Designing a minibinder against a YafQ family toxin

The target was a type II toxin-antitoxin system YafQ family toxin from Lacticaseibacillus.

Target sequence: MLRINPFKIFVRDYKRCQKKHWTIDELDYVIQLIQEDCHEEELIKKYDDHQLQGKKWDHARDLHVVGGKSGDWLLIYQIIRPQNRVDLLRTGTHDELFGKK

Starting binder: MEEEEDIEELFEEFLNAFIEVKEKEKERLSKEEKEKFDRKERREQIRFIIDLAAVQDDLEDPEFREKFRKLAKENPEEFVKEFEKEVKKKLQ

Predicted structure:
């Protein structure tokens, strides 16, 4: 099982999702699937898990917590395999994470 | 002798205390209820790890750290109650 390393900014994002009354249990479940490191097919098919594009993203991945390809609730994470670790980077809407500001 | 403050070791101690409390809650359940409980507990462990990250800076204070380390070893149920109070303050 991978060690979970939440970034401080992810913790802030997570709290914001809780305050918006989003289904945080689904986010916790998806993180569990990532931690177990044996659910790649489910992550891809149900959650639209894929490699995030961009020069600044060191093999970060993007998935949709609800709604599949049509969903707007993202989880951004990365797996650091030499250290058996998953870093939780960001979560929230596309605009919250990638908006102009 | 080298004295080392290993945050990963501290987090593991706290997580183990949390798991101990949850496993005691599980003991009275039927087989079907235990399977549902296990799925929920795994999600609760994820949330607890996120809560640990939320108070990581507070754990640099030796008095705060040693209070909770002692609670985790000696009274895991009280540890969980007191820890949840501190997390609530941080997330409010």
């Amino acid at each position: 099982m991978l060690r979970i390393n939440p970034f401080k900014i992810f913790v802030r994002d997570y709290k914001r999702c809780q305050k918006k009354h989003w289904t945080i249990d689904e986010l916790d479940y998806v993180i569990q699937l990532i931690q177990e490191d044996c659910h790649e097919e489910e992550l891809i098919k149900k959650y639209d898990d894929h490699q995030l594009q961009g020069k600044k993203w060191d093999h970060a991945r993007d998935l949709h917590v609800v709604g599949g390809k049509s969903g707007d609730w993202l989880l951004i994470y990365q797996i650091i395999r030499p250290q058996n670790r998953v870093d939780l980077l960001r979560t929230g809407t596309h605009d919250e994470l990638f908006g102009k500001k | 002798m080298e004295e080392e403050e290993d945050i990963e070791e501290l987090f593991e101690e706290f997580l183990n205390a949390f798991i101990e409390v949850k496993e005691k809650e599980k003991e009275r359940l039927s087989k079907e209820e235990k399977e549902k409980f296990d799925r929920k507990e795994r999600r609760e462990q994820i949330r607890f790890i996120i809560d640990l990250a939320a108070v990581q800076d507070d754990l640099e204070d030796p008095e705060f750290r040693e209070k909770f380390r002692k609670l985790a070893k000696e009274n895991p149920e009280e540890f969980v109650k007191e820890f949840e109070k501190e997390v609530k303050k941080k997330l409010q």

None of these binders was made or tested, so every structure and binding effect described here is a prediction.

The first trial changed isoleucine 50 to leucine in the binder's second helix, where it rested against the target's Phe10 and Tyr14. Predicted binding was reduced, and the starting design remained the template, the best design so far. Leucine kept both neighbors and reached the target's Pro6, but the binder's Arg47 lost its hydrogen bond to Tyr14. The different branching may have disturbed the fit around that ring.

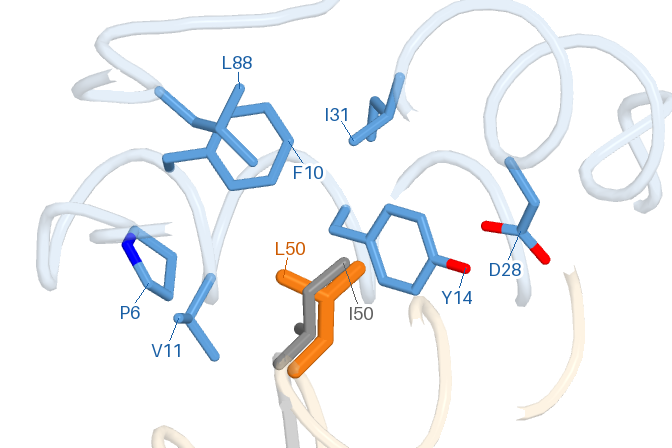
Isoleucine 50 (gray) to leucine (orange), with target residues including Pro6, Phe10 and Tyr14 in blue. Dashes in these pictures mark polar contacts in a single prediction; the text goes by what most predictions agree on, which may be fewer bonds.

Next door, the binder's isoleucine 49, which lay against the target's Ile4 and Pro6, became leucine. The replacement was computed to be unfavorable. Leucine only grazed Ile4, and the salt bridge from binder Asp57 to target Lys8 disappeared. This patch seemed to need a particular shape as well as a nonpolar side chain.

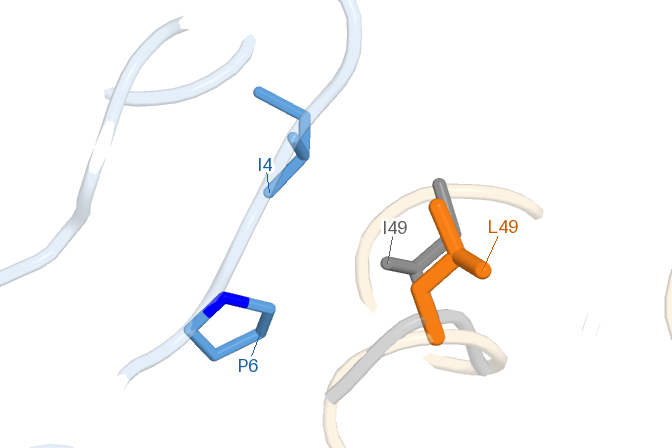
Isoleucine 49 to leucine, beside the target's Ile4 and Pro6.

The third trial paired arginine 42 to glutamate with arginine 47 to methionine, both in the second helix. Arg42 had touched the target's Gln32, while Arg47 hydrogen-bonded to its Tyr14 and formed salt bridges with its Asp25 and Asp28. The modelled interface deteriorated. Glutamate met the target's Met1 but sat near the like charge of its Glu36, and methionine offered only glancing contacts in place of the polar bonds. Either change could have been responsible.

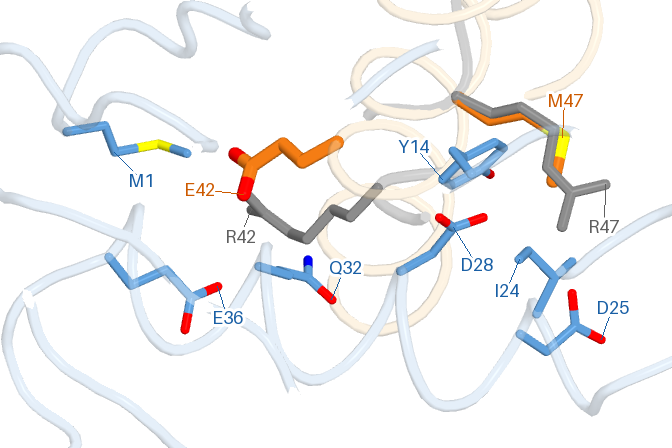
Arginine 47 to methionine and arginine 42 to glutamate, with the target's Tyr14, Asp25, Asp28, Gln32 and Glu36.

Arginine 42 to tyrosine then came with isoleucine 49 to tyrosine, altering the binder's contacts with target Gln32 and with target Ile4 and Pro6, respectively. The result was a large predicted loss. The binder could not be placed reliably on the target, so there were no contacts to explain it.

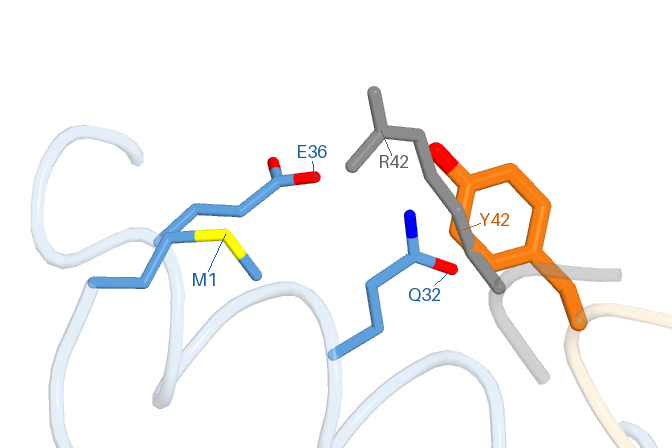
Arginine 42 to tyrosine, with the target's Met1, Gln32 and Glu36.

The fifth trial changed isoleucine 46 to valine, at a second-helix position facing the target's Ile31 and Gln32. Predicted binding improved, and this design became the template. Valine kept those contacts and added the target's Asp28. Being one carbon smaller, it may have let the helix settle closer in this design.

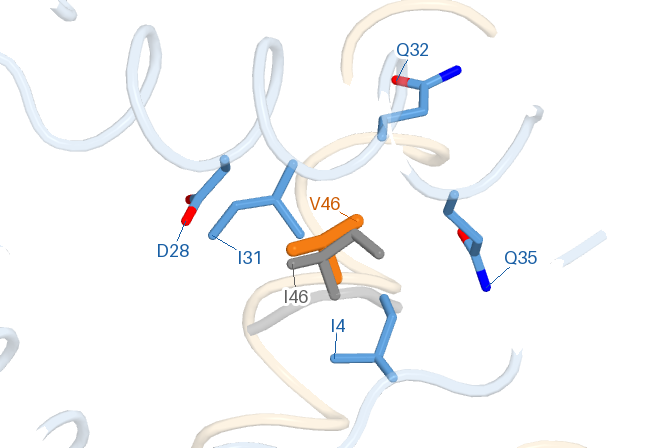
Isoleucine 46 to valine, near the target's Asp28, Ile31 and Gln32.

Next came glutamate 8 to leucine in the first helix and aspartate 51 to tyrosine in the second. Neither old residue had a consistent partner in the template, although Glu8 had formed a salt bridge with the target's Arg3 in the starting design. The predicted effect was positive, and both were carried forward. Leucine lay against Arg3, and tyrosine brushed the target's Gln18. Added contact surface may have helped, though the trial did not separate their contributions.

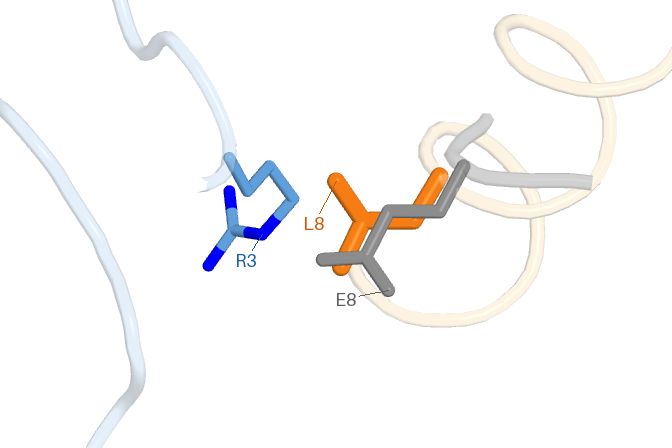
Glutamate 8 to leucine, beside the target's Arg3.

In the binder's fourth helix, leucine 91 became methionine. The leucine had touched the target's Lys15 and made a backbone hydrogen bond to it. This brought a predicted gain, and Met91 joined the template. Methionine stayed against Lys15 without the hydrogen bond, so the contacts did not explain the gain.

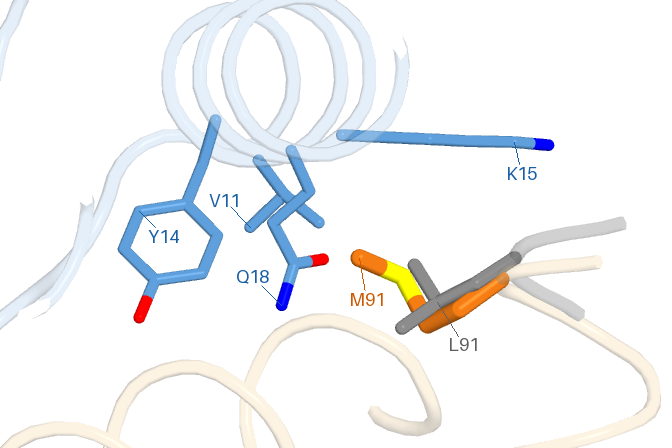
Leucine 91 to methionine, with the target's Val11, Tyr14, Lys15 and Gln18.

The eighth trial returned leucine 8 to glutamate and valine 46 to isoleucine. Leu8 had contacted the target's Arg3, and Val46 its Asp28, Ile31 and Gln32. Predicted binding was essentially unchanged, and the template stood. All those contacts survived, and glutamate added a salt bridge to Arg3. The replacements may have offset each other, or both may have mattered little in this background.

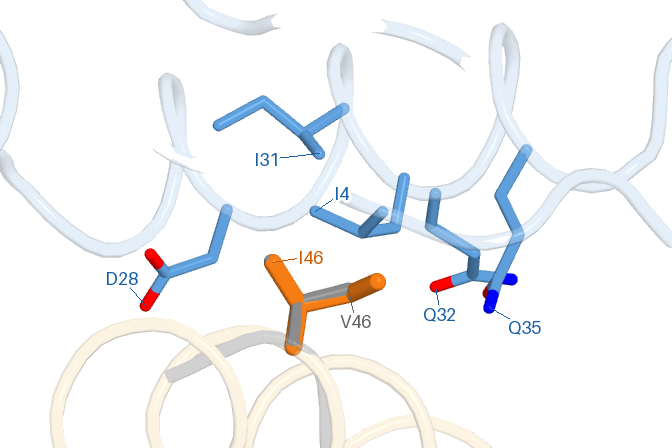
Valine 46 to isoleucine, near the target's Asp28, Ile31 and Gln32.

Aspartate 6 to tyrosine, at a binder loop position without a steady partner, was tried with aspartate 57 to glutamine, at the second helix's salt bridge to target Lys8. The predicted effect was neutral, and neither was kept. The new residues made no lasting target contact, which suggested that the bridge was dispensable.

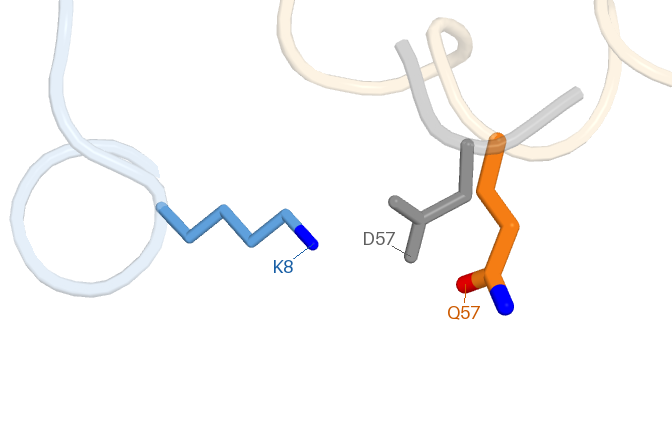
Aspartate 57 to glutamine, beside the target's Lys8.

The tenth trial made two loop replacements, aspartate 6 to tryptophan and glutamine 92 to aspartate. Of the old residues, only Gln92 had engaged the target, through a backbone hydrogen bond to Lys19. Predicted binding stayed about level, leaving the template as it was. Tryptophan found no stable partner, while aspartate made a backbone bond to the target's Lys15, perhaps an even trade.

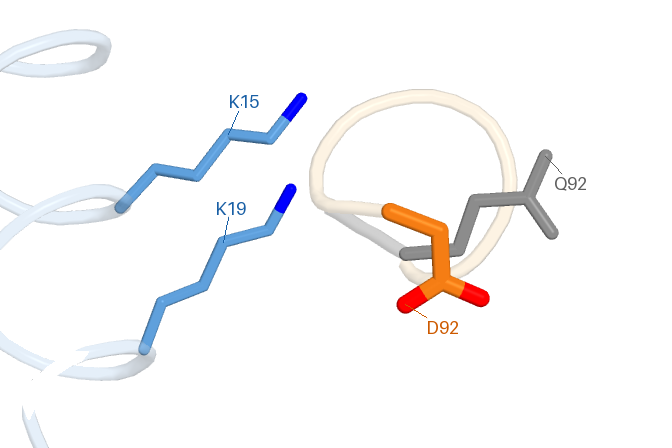
Glutamine 92 to aspartate, with the target's Lys15 and Lys19.

Isoleucine 49 to leucine was then combined with methionine 91 to leucine. The old side chains had met the target's Ile4 and Pro6, and its Lys15, respectively. The pair was computed to be unfavorable. Leu91 still reached Lys15, but Leu49 held only Ile4. This agreed with the single replacements, in which leucine had been the poorer option at each position.

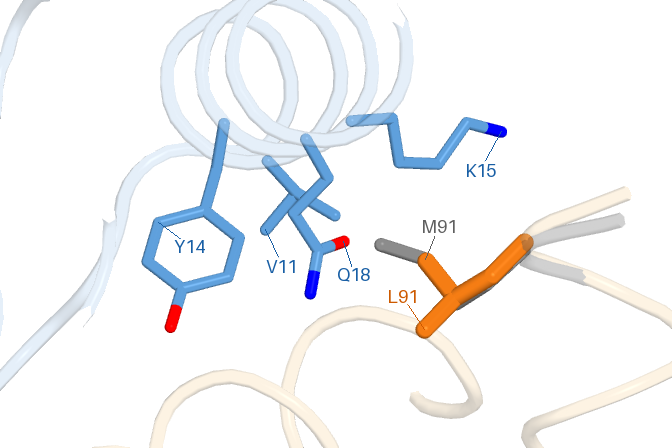
Methionine 91 to leucine, with the target's Val11, Tyr14, Lys15 and Gln18.

The twelfth trial changed alanine 53 to glutamine, where the second helix met the target's Pro6. Predicted binding was about the same, so alanine stayed. Glutamine kept that contact and hydrogen-bonded to the Pro6 backbone, and both it and the binder's Met91 reached target Val11. The cost of fixing a flexible polar side chain in place may have cancelled any benefit.

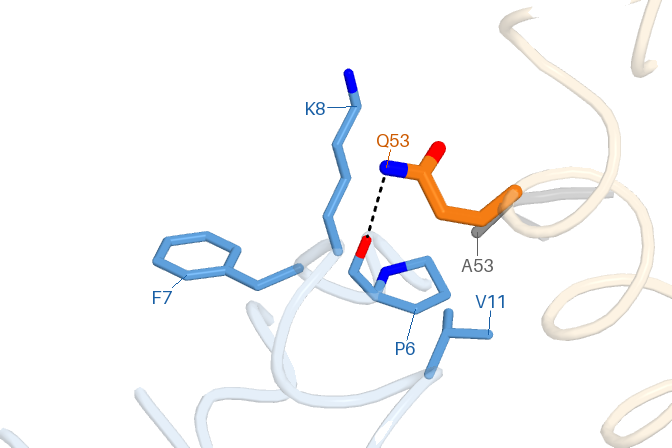
Alanine 53 to glutamine, with the target's Pro6, Phe7, Lys8 and Val11.

Alanine 17 to glycine, at a first-helix site with no regular target contact, accompanied arginine 42 to lysine, opposite the target's Gln32. The modelled interface improved, and both entered the template. Lysine preserved the positive charge and the Gln32 contact, while glycine had no steady partner. These contacts revealed neither the reason nor which replacement mattered.

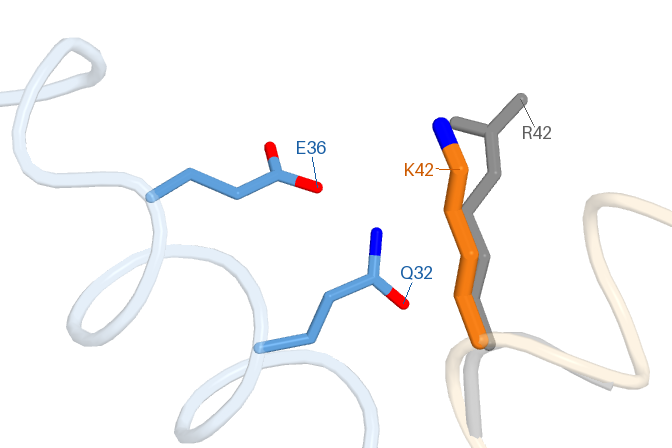
Arginine 42 to lysine, near the target's Gln32 and Glu36.

The fourteenth trial changed phenylalanine 48 to alanine, at a second-helix position with no sustained target contact. Predicted binding was sharply reduced. Alanine did not engage the target either, and although binder Met91 gained target Tyr14, contacts the template had by then were lost: binder Asp6's salt bridge to target Arg3, and binder Leu8's hold on target Arg3 and Asn5. The ring may have braced the binder's own fold, keeping its N-terminal end in position.

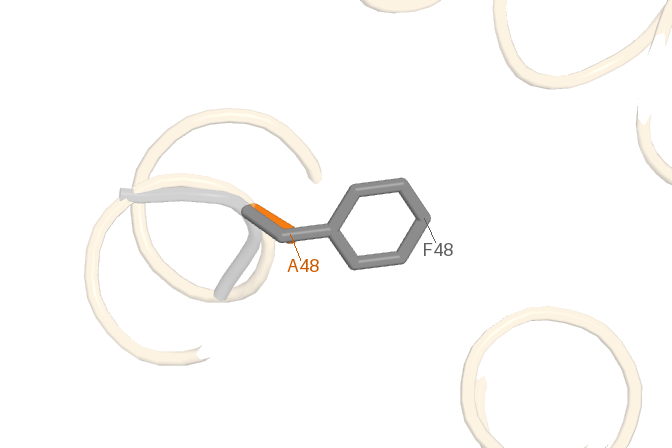
Phenylalanine 48 to alanine, with no target residue close enough to be drawn.

Lysine 42 to leucine was paired with lysine 90 to glutamate. Lys42 had leaned on the target's Gln32, and Lys90, in the fourth helix, had a backbone hydrogen bond to its Lys15. The predicted effect was negative. Both contacts persisted, so they offered no explanation. Losing positive charge near the target's Glu36 was one possible cause.

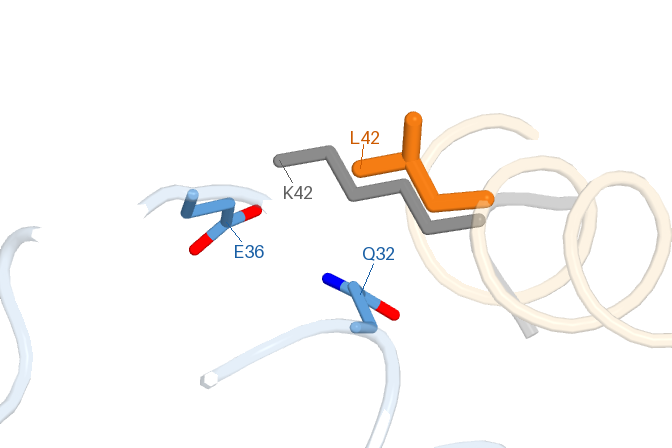
Lysine 42 to leucine, near the target's Gln32 and Glu36.

The sixteenth trial changed arginine 43 to histidine, where the second helix lay against the target's Asp28 and Tyr29. A predicted loss followed. Histidine only skimmed those residues and the target's Asp25 and Gln32. Shorter and mostly uncharged, it probably suited this acidic patch less well.

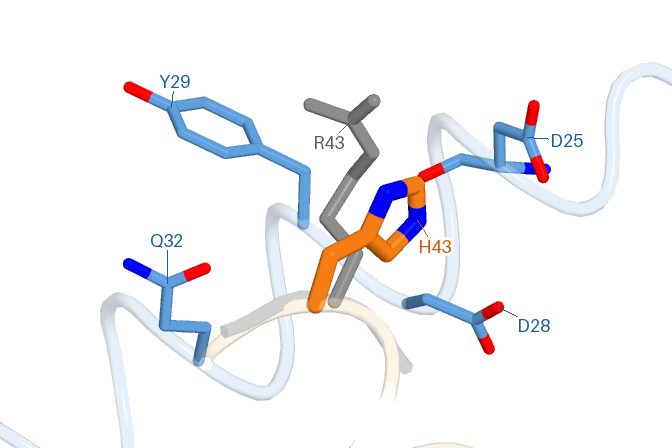
Arginine 43 to histidine, with the target's Asp25, Asp28, Tyr29 and Gln32.

Phenylalanine 11 to tryptophan, in the first helix, came with valine 46 to serine. Phe11 had lightly touched the target's Pro6, while Val46 sat against its Asp28, Ile31 and Gln32. The modelled interface deteriorated greatly. Tryptophan pressed against Pro6, serine hydrogen-bonded to the Asp28 backbone but left Gln32, and binder Gln56 reached target Lys8. Meanwhile, binder Asp6 and Leu8 lost target Arg3 and Asn5, respectively. A polar group beside Ile31, a bulkier ring shifting the first helix, or both could have been at fault.

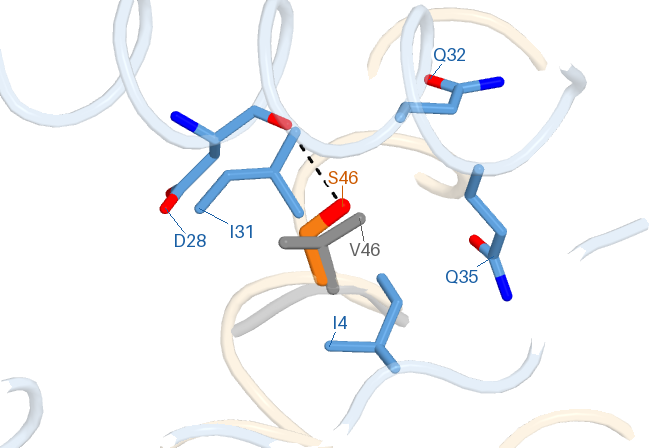
Valine 46 to serine, near the target's Asp28, Ile31 and Gln32.

The eighteenth trial changed glutamate 77 to serine, at a fourth-helix site without a consistent target partner. Predicted binding was effectively unchanged, and the template kept glutamate. Serine had no partner either, as expected for a position outside the interface.

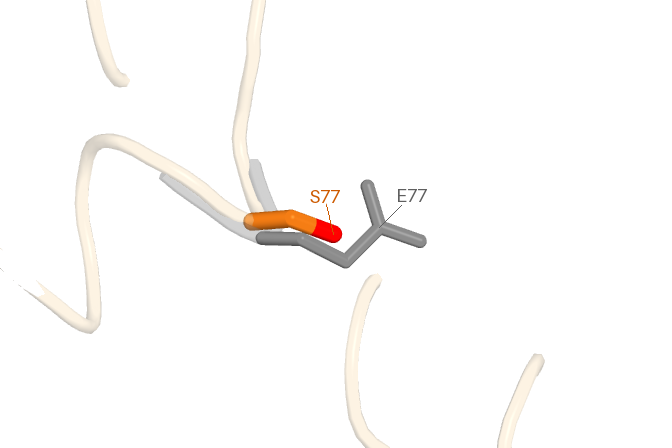
Glutamate 77 to serine, with no target residue near enough to show.

Another trial changed valine 46 to arginine, amid the target's Asp28, Ile31 and Gln32. It was computed to be strongly unfavorable. Arginine reached the target's Ile4 and hydrogen-bonded to its Gln32 and Gln35, and binder Ile50 gained target Pro6. However, binder Asp6 lost its bridge to target Arg3, and binder Leu8 came away from target Arg3 and Asn5. Making room for so long a side chain probably shifted the binder.

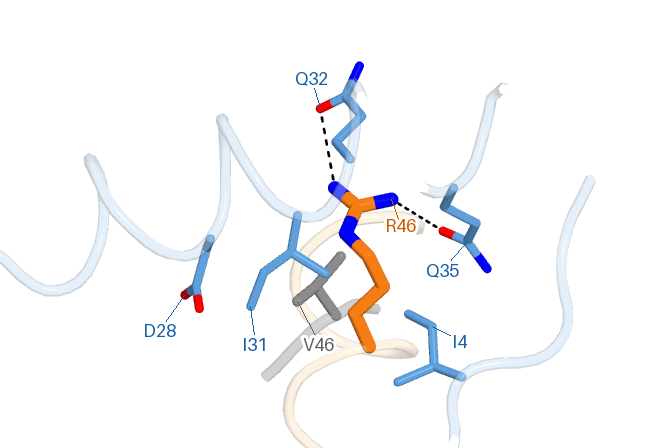
Valine 46 to arginine, with the target's Ile4, Asp28, Ile31, Gln32 and Gln35.

The best design overall was the template from the thirteenth trial, with a confidently modelled interface and predicted binding greatly improved over the start. It carried glutamate 8 to leucine, alanine 17 to glycine, arginine 42 to lysine, isoleucine 46 to valine, aspartate 51 to tyrosine and leucine 91 to methionine.

Final binder: MEEEEDILELFEEFLNGFIEVKEKEKERLSKEEKEKFDRKEKREQVRFIIYLAAVQDDLEDPEFREKFRKLAKENPEEFVKEFEKEVKKKMQ

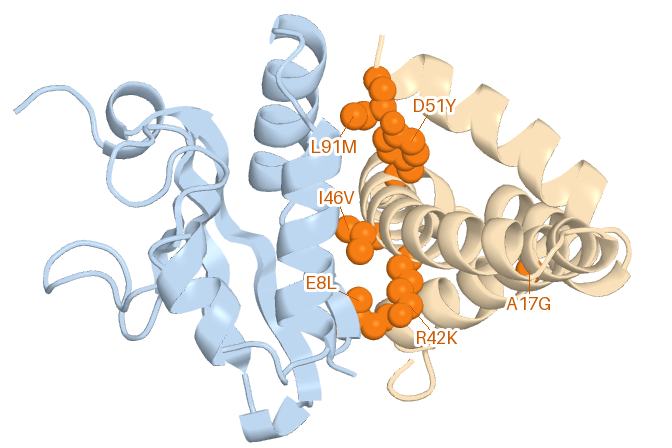
The final complex, with the target in pale blue, the binder in pale orange and the side chains that differ from the start as orange spheres.

The predictions favored a binder whose second helix carried the interface with compact, beta-branched nonpolar side chains: Val46 against the target's Ile31, Ile49 against its Ile4 and Pro6, and Ile50 against its Phe10 and Tyr14. Beside these, they favored long, positive side chains, with Arg43 and Arg47 at the target's acidic patch around Asp28 and Lys42 at its Gln32, although positions 42 and 47 were only ever changed alongside another. Toward the binder's ends, methionine was preferred to leucine at 91, by the target's Val11 and Lys15, while Asp6 and Leu8 held its Arg3. The binder's Tyr51 hydrogen-bonded to target Gln18 in the final model, but its contribution was never isolated.

The predictions argued against leucine at binder positions 49 and 50, histidine at 43, arginine at 46 and trimming Phe48 to alanine. Less certainly, paired replacements argued against serine at 46 and giving up the positive charge at 42 or 47. Extra hydrogen bonds did not reliably improve predicted binding, which seemed to depend more on close nonpolar fit, matching charge and a well-supported binder fold.